Student: The target is kinesin light chain from Rotaria magnacalcarata, possibly a single domain of it: MLNKCLETQKRSLPDDHPSLVATYSHITLGLSKLHRYSEAFDIGMKALDIATKQLGDEHEQTCYLRAMLKLIADQMELH

The starting binder is a nanobody: DVQLVESGGGLVQPGGSLRLSCAASESSVTLNEVAWYRQGPGEQRELVAVILRRGRTKYADSVKGRFTISRDNAKNMVYLLMSNLRPEDTAVYYCNRLGGGPWGQGTQVTVSS

Structure prediction before any mutation:
């Protein structure tokens, strides 16, 4: 089911537009590593919004962000 | 795979309200983590609201304070209550599991004077 998103192209785009997606994704991961999961989710939603608008709903980075949001949500529900 | 079915869309005046519904096609399926998305004319699909397994909710900035996502576990339904609607809320609305899955047909919301 999630396999189609995860099996999409396994490359990131080196465009100036992806720099905002990369920045928010990095912040999301950093907050998640600090166990600040609710904040990580908020920033991850921003990253997903930008990725969807700039790269499209089925782009590999957009699919990755949806999967990351799911993992962060799981962590929020554990704590 | 679980199919989610959207309903409740329609034509509404600016400032109006509308409640969308999201259902699983089978009663054995639990709607633990569900997100609402929307796709306006000529636009990409965007995330607008999320409800998590224990009831926590999250919203995109563009709808915060106007939209409310909720779940009725007894009926296995998720809702999106949209208030103070604006023309820019015009879109096809979709629900899906957080993390992804097959997209349904969506439900059209049109906000027009």
């Amino acid at each position: 089911m999630l396999n189609k998103c995860l099996e999409t192209q396994k490359r990131s785009l080196p465009d100036d537009h992806p720099s905002l997606v990369a920045t928010y994704s990095h912040i999301t991961l950093g907050l998640s590593k600090l166990h600040r999961y609710s904040e990580a989710f908020d920033i991850g939603m921003k990253a997903l919004d930008i990725a969807t608008k700039q790269l499209g709903d089925e782009h590999e980075q957009t699919c990755y962000l949806r999967a990351m949001l799911k993992l962060i949500a799981d962590q929020m529900e554990l704590h | 795979d679980v199919q989610l079915v959207e309903s409740g869309g329609g034509l509404v005046q600016p400032g109006g309200s509308l409640r969308l519904s999201c259902a699983a096609s089978e009663s054995s399926v639990t709607l633990n983590e569900v997100a609402w998305y929307r796709q306006g004319p000529g636009e990409q699909r965007e995330l607008v609201a999320v409800i998590l397994r224990r009831g926590r909710t999250k919203y995109a900035d563009s709808v915060k304070g106007r939209f409310t996502i909720s779940r009725d576990n007894a009926k296995n339904m998720v809702y999106l209550l949209m208030s103070n609607l604006r023309p820019e809320d015009t879109a096809v609305y979709y629900c899906n599991r957080l993390g992804g899955g097959p997209w349904g047909q969506g439900t059209q919301v049109t906000v027009s004077s």

Where do they meet?

Tutor: On a mostly helical surface. Target F41, M45, L48, L69, A73 and M76 offer hydrophobic packing, amid charged residues including D42, K46, K70, D74 and E77. The nanobody contributes its CDR loops and some framework. Numbering runs sequentially along each chain, without an antibody scheme. All structures and binding effects here are computed estimates, not measurements.

Student: How does the binder mutation K58H change binding?

Tutor: It erodes predicted binding. In CDR2, K58 hydrogen-bonds to target S38, forms a salt bridge with D42 and lies against F41 and M45. Histidine keeps the hydrophobic contacts but offers D42 only a hydrogen bond. Although binder R56 picks up target S38, that apparently cannot replace the charge pair.

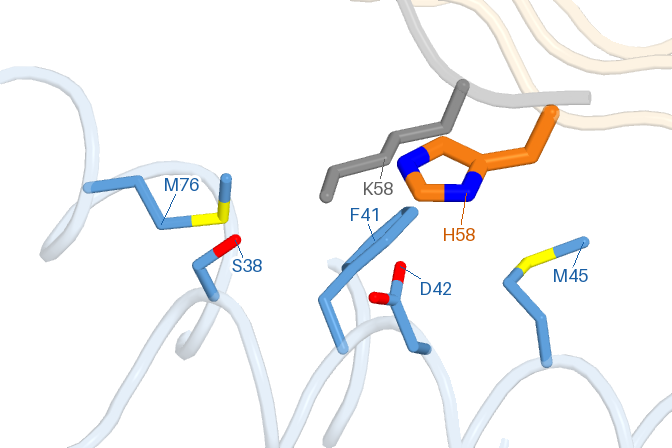
K58H near target S38, F41, D42 and M45, with the old side chain gray, the new one orange and target residues blue. Here and below, any dashes link polar atoms that lie close in one sampled model; the text counts only contacts that most of the models share.

Student: Is the P102V mutant stronger or weaker?

Tutor: Neither; it is predicted to be about equal. This CDR3 position has no stable contact with the target as proline or valine, which probably explains the indifference. The starting design remains the running best.

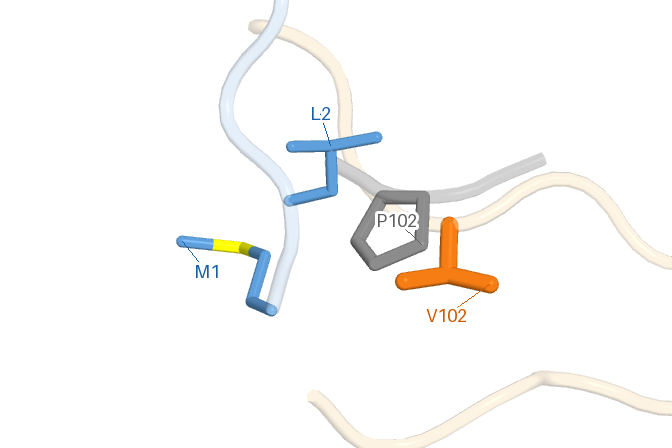
P102V, with target M1 and L2.

Student: Would L52F bind any differently from the running best?

Tutor: No, essentially no differently in the prediction. In CDR2, L52 rests against target A73 and M76. The larger ring also reaches F41 and E77. Meanwhile binder R53 loses its packing against target E77, and binder E33 comes close to that like charge, so gains and costs may cancel.

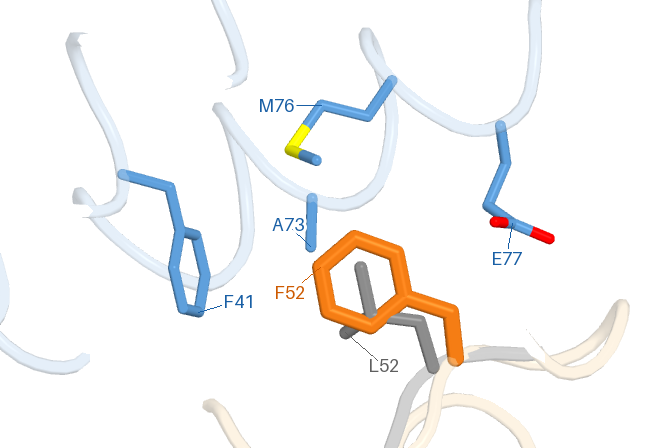
L52F beside target F41, A73, M76 and E77.

Student: Is E33Q a favourable change?

Tutor: Yes, it is predicted to be favourable, and becomes the running best. In CDR1, E33 forms a salt bridge with target K70 but sits near the negative D74. Neutral glutamine hydrogen-bonds to target K70, D74 and E77. An amide both donates and accepts hydrogen bonds, so it likely suits this mixed patch better than an acid does.

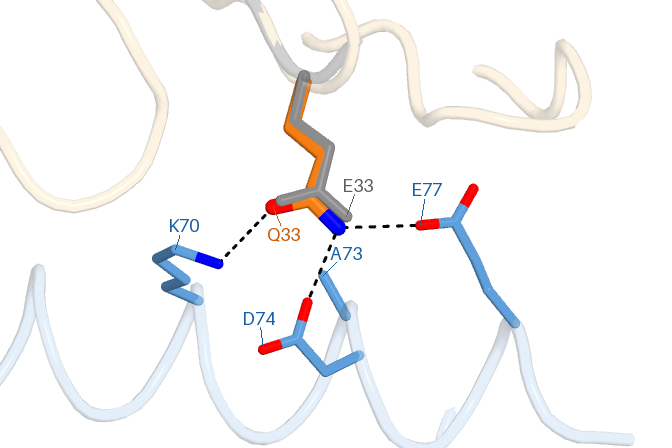
E33Q among target K70, A73, D74 and E77.

Student: Can I order R53E/G100P without worrying about losing binding?

Tutor: No, binding is expected to drop. Binder position 53 in CDR2 keeps its backbone hydrogen bond to target E77, but now sets acid beside acid. In CDR3, proline loses glycine's faint contact with target R66. Binder R45 also loses its salt bridge to target D57, and binder L98 its contact with target L69. Repulsion is plausible, but either mutation could be responsible.

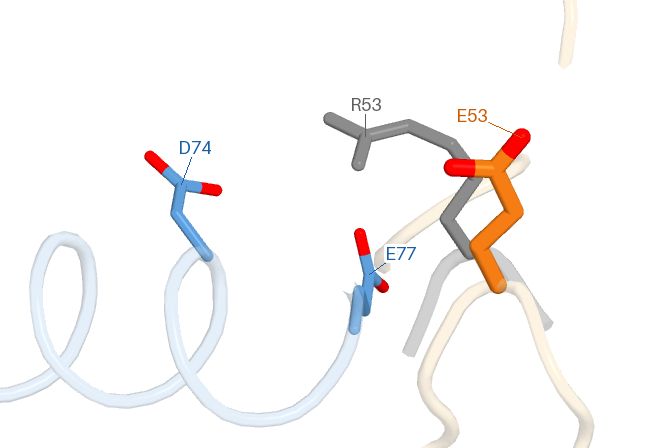
R53E near target D74 and E77.

Student: Would K58N/G100R hurt the binder's grip?

Tutor: Yes, predicted binding weakens greatly. The mutant cannot be placed reliably on the target, so its contacts are unknown. Asparagine lacks the charge that binder K58 pairs with target D42, and arginine adds bulk and positive charge near target R66. Either might contribute.

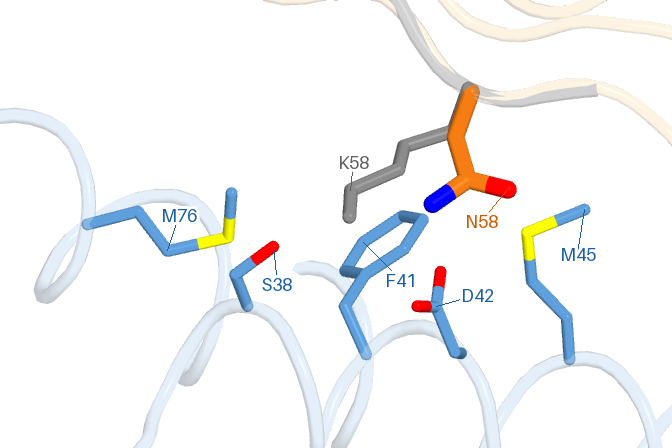
K58N, with the mutant overlaid on the earlier design's pose, near target S38, F41 and D42.

Student: What does G100A do to binding?

Tutor: It leaves predicted binding as is. The light touch on target R66 disappears, as do the links from binder R45 to target D57 and binder L98 to target L69. The same losses accompany R53E/G100P, so they alone probably don't explain that mutant's decline.

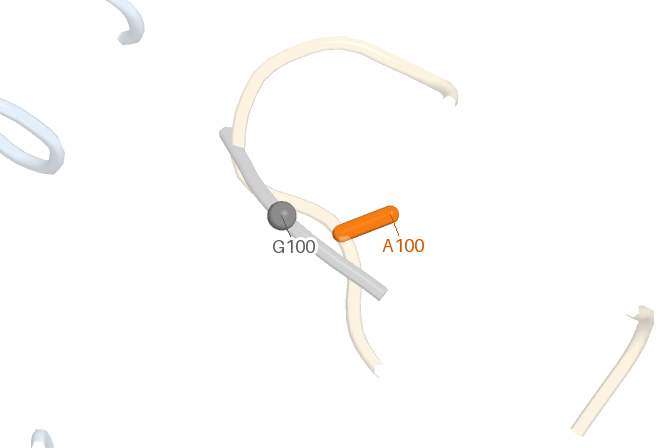
G100A, with the old binder overlaid on the new pose and no target residue near enough to draw.

Student: Stronger or weaker for L52I/R54Y?

Tutor: About equal, as modelled. Isoleucine still covers target A73 and M76 but loses E77. Further along CDR2, tyrosine only grazes target E77, where arginine has a backbone hydrogen bond. Binder R53 gains packing against that glutamate, perhaps compensating.

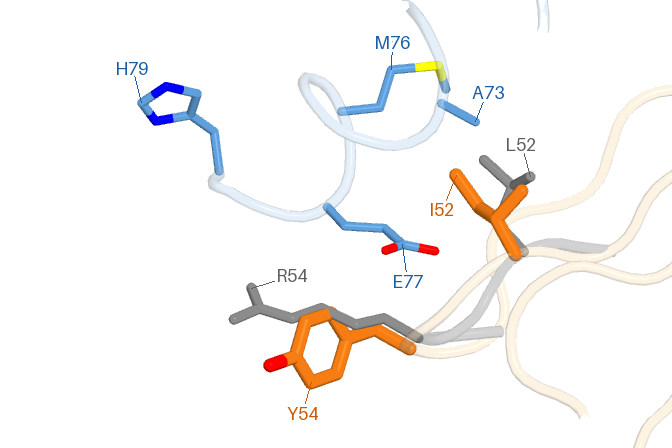
L52I/R54Y near target A73, M76, E77 and H79.

Student: Would V50I bind differently from the running best?

Tutor: Yes, more weakly, by the prediction. In CDR2, V50 sits against target F41. Isoleucine also reaches M45, but binder K58 loses its hydrogen bond to target S38. The extra bulk may disturb that neighbouring interaction, so more contact need not mean a better fit.

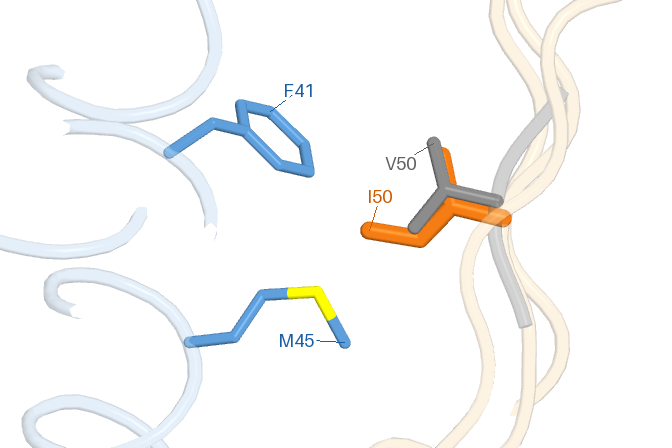
V50I beside target F41 and M45.

Student: Is L52V/L98R favourable?

Tutor: No, it is computed to be unfavourable. Valine loses target M76. In CDR3, L98 nestles against target F41, L69 and K70, whereas arginine merely brushes K70, itself positive. Binder Q33 also loses its hydrogen bond to target E77. Reduced hydrophobic packing is a likely cause, though I can't divide the blame between the mutations.

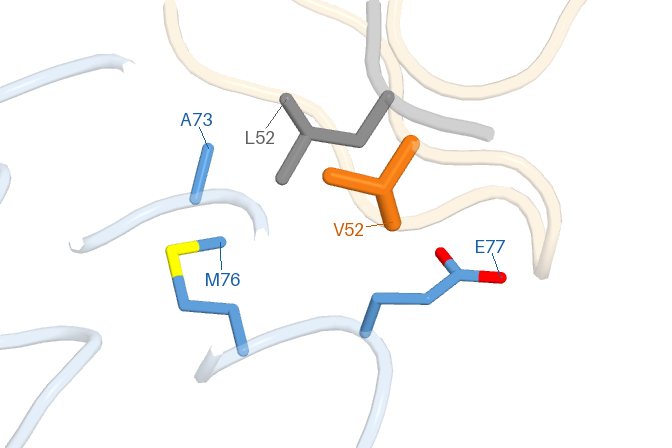
L52V near target A73, M76 and E77.

Student: Can I make T30I/R53S without losing binding?

Tutor: Yes, binding is expected to hold steady. Binder position 30 in CDR1 makes no lasting contact either way. Serine at 53 keeps the backbone hydrogen bond to target E77 and adds one from its side chain, suggesting that arginine is dispensable here.

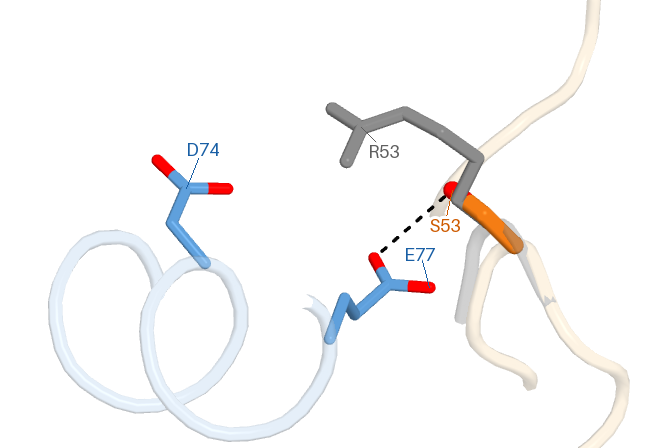
R53S near target D74 and E77.

Student: Would R54G/Y59F loosen the grip?

Tutor: No, the modelled grip holds. Glycine gives up the backbone hydrogen bond to target E77 for a glancing contact, apparently at little cost. Binder position 59 in CDR2 only skims target M45, with or without its hydroxyl. The running best still carries E33Q alone.

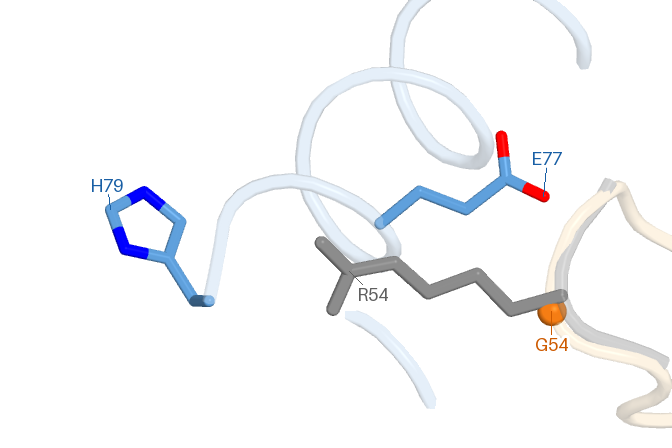
R54G near target E77 and H79.

Student: Briefly, how does L98K change binding?

Tutor: It severely erodes predicted binding. No dependable bound arrangement emerges, so I can't describe lysine's contacts. Leucine fits against target F41, L69 and K70, and a positive charge probably suits neither the hydrophobic residues nor the target's lysine. This time the mutation at 98 acts alone.

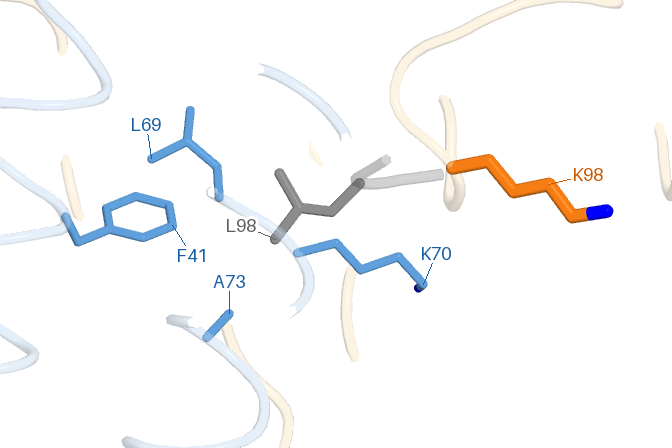
L98K, with target F41, L69, K70 and A73.

Student: Which word fits K58L, stronger or weaker?

Tutor: Weaker, and by a large predicted margin. Leucine still lies against target F41 but cannot make the hydrogen bond to S38 or the salt bridge with D42. Together with K58H, this suggests that packing is insufficient here and that lysine's charged tip matters.

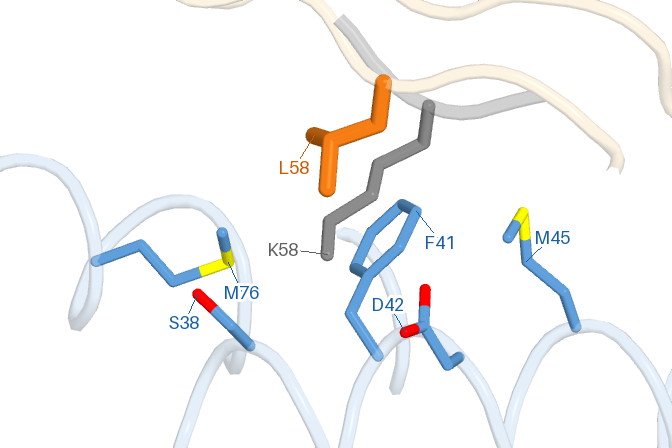
K58L near target S38, F41, D42 and M45.

Student: Would R54K/G99S bind any differently?

Tutor: Yes, it is predicted to bind more strongly, and both mutations join the running best. Lysine keeps the backbone hydrogen bond to target E77 and adds a bond to that residue's own backbone. In CDR3, glycine only brushes target R66, A67 and K70, while serine settles against K70. Binder L98 loses touch with target L69. Either new contact could explain the gain, since neither mutation appears alone.

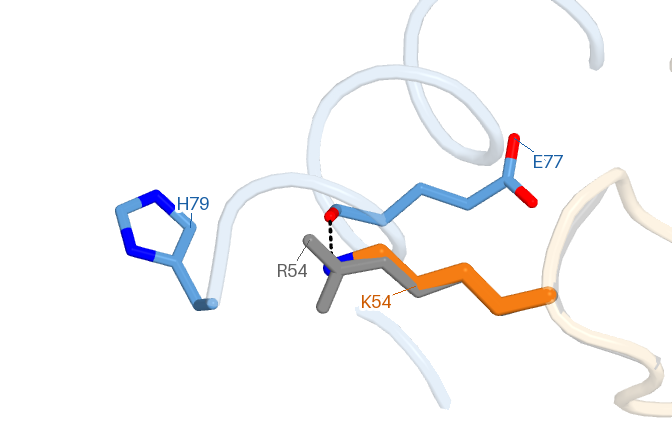
R54K near target E77 and H79.

Student: Is L52F favourable on this running best?

Tutor: Yes, the prediction is favourable, and it is carried forward. Leucine already touches target A73, M76 and E77, and the ring adds F41. Binder Q33 gains a hydrogen bond to target K70 and packing on A73, while binder L98 recovers target L69. On the starting design, L52F brings binder E33 near target E77. Glutamine may remove that penalty, though the backgrounds also differ at 54 and 99.

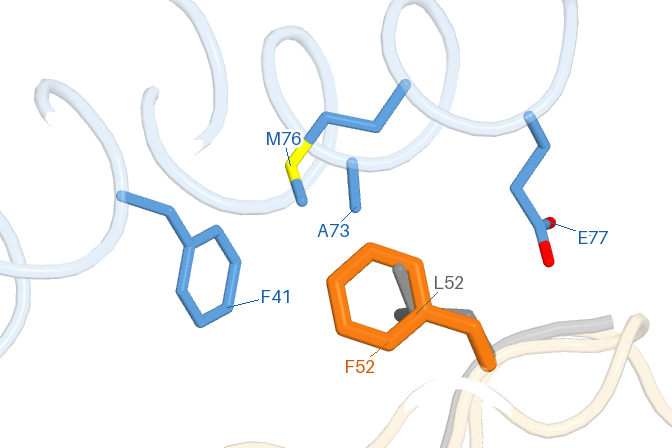
L52F among target F41, A73, M76 and E77.

Student: Can I order L98A and expect to keep binding?

Tutor: No, predicted binding falls sharply. Alanine loses leucine's contacts with target F41, L69 and K70. Binder Q33 also loses its hydrogen bonds to target K70 and E77, and binder Y37 parts from target R66. Alanine brings no charge, so simply leaving this space unfilled appears costly.

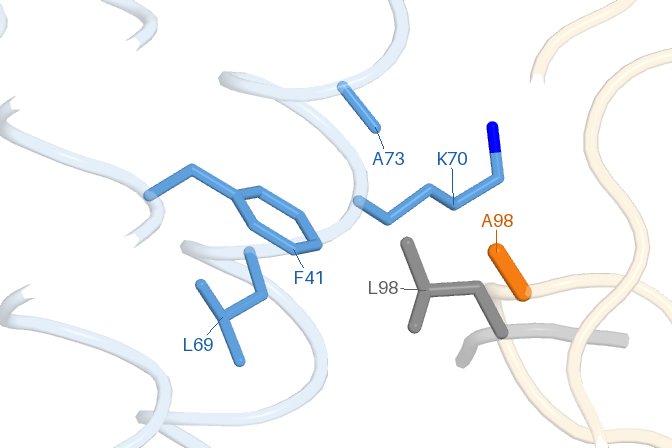
L98A, with target F41, L69, K70 and A73.

Student: Would L98V hurt the grip?

Tutor: No, it is predicted to hold steady. Valine retains target F41, L69 and K70, so a smaller branched hydrophobic residue seems sufficient. Binder Q33 loses its hydrogen bond to target K70, while the backbone of binder S99 gains one to target R66. The running best keeps leucine.

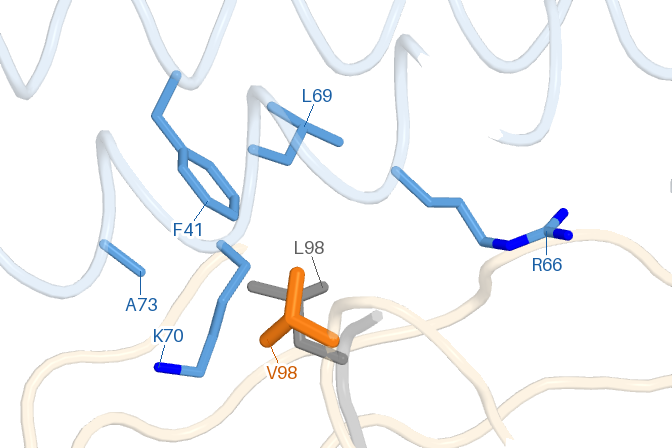
L98V near target F41, R66, L69 and K70.

Student: How does R53Q/L98Q change binding?

Tutor: It greatly erodes computed binding. Binder Q53 keeps the backbone hydrogen bond to target E77 but loses arginine's salt bridge. Binder Q98 loses target F41 and L69 and hardly reaches K70, and binder Q33 loses its bonds to target K70 and E77. The other mutants at 98 make lost packing my main suspect, but this pair doesn't isolate it.

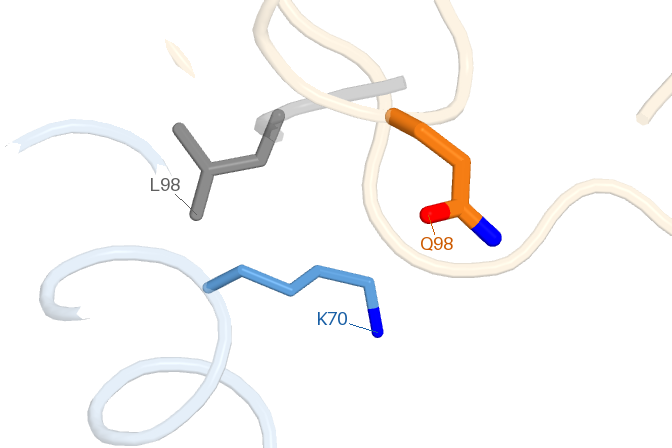
L98Q near target K70, with the old binder overlaid on the new pose.

Student: Which design is best overall?

Tutor: E33Q/L52F/R54K/G99S, which has a confidently modelled interface and is predicted to bind far better than the start: DVQLVESGGGLVQPGGSLRLSCAASESSVTLNQVAWYRQGPGEQRELVAVIFRKGRTKYADSVKGRFTISRDNAKNMVYLLMSNLRPEDTAVYYCNRLSGGPWGQGTQVTVSS

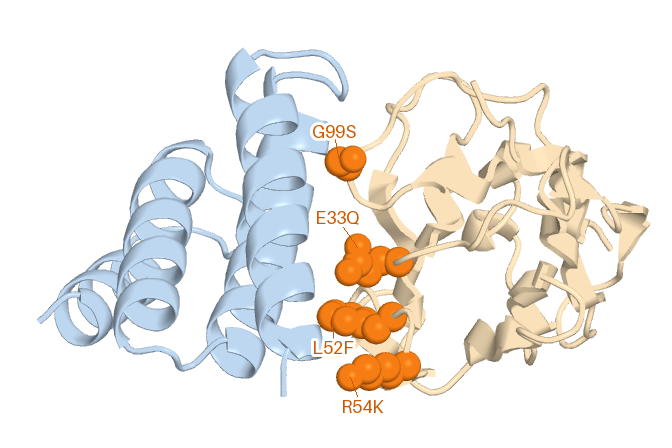
The final complex, with the target pale blue, the binder pale orange and side chains differing from the start as orange spheres.

Student: What does this target want from a binder?

Tutor: The predictions favour hydrophobic side chains of suitable size around target F41. On the binder, that means leucine or valine at 98, valine over isoleucine at 50, and phenylalanine at 52 once the other retained mutations are present. They also favour lysine at 58 for target S38 and D42, and glutamine at 33 for target K70, D74 and E77.

Binder K54 and S99 help as a pair, while positions 30, 59 and 102 tolerate the changes tried. In the framework, L47 covers target M45 and L48, and binder R45 and D61 pair with target D57 and K46 respectively, though none of these is mutated.

To preserve predicted binding, avoid charged, polar or tiny residues at binder position 98, replacing the lysine at 58, and acids facing target D74 and E77.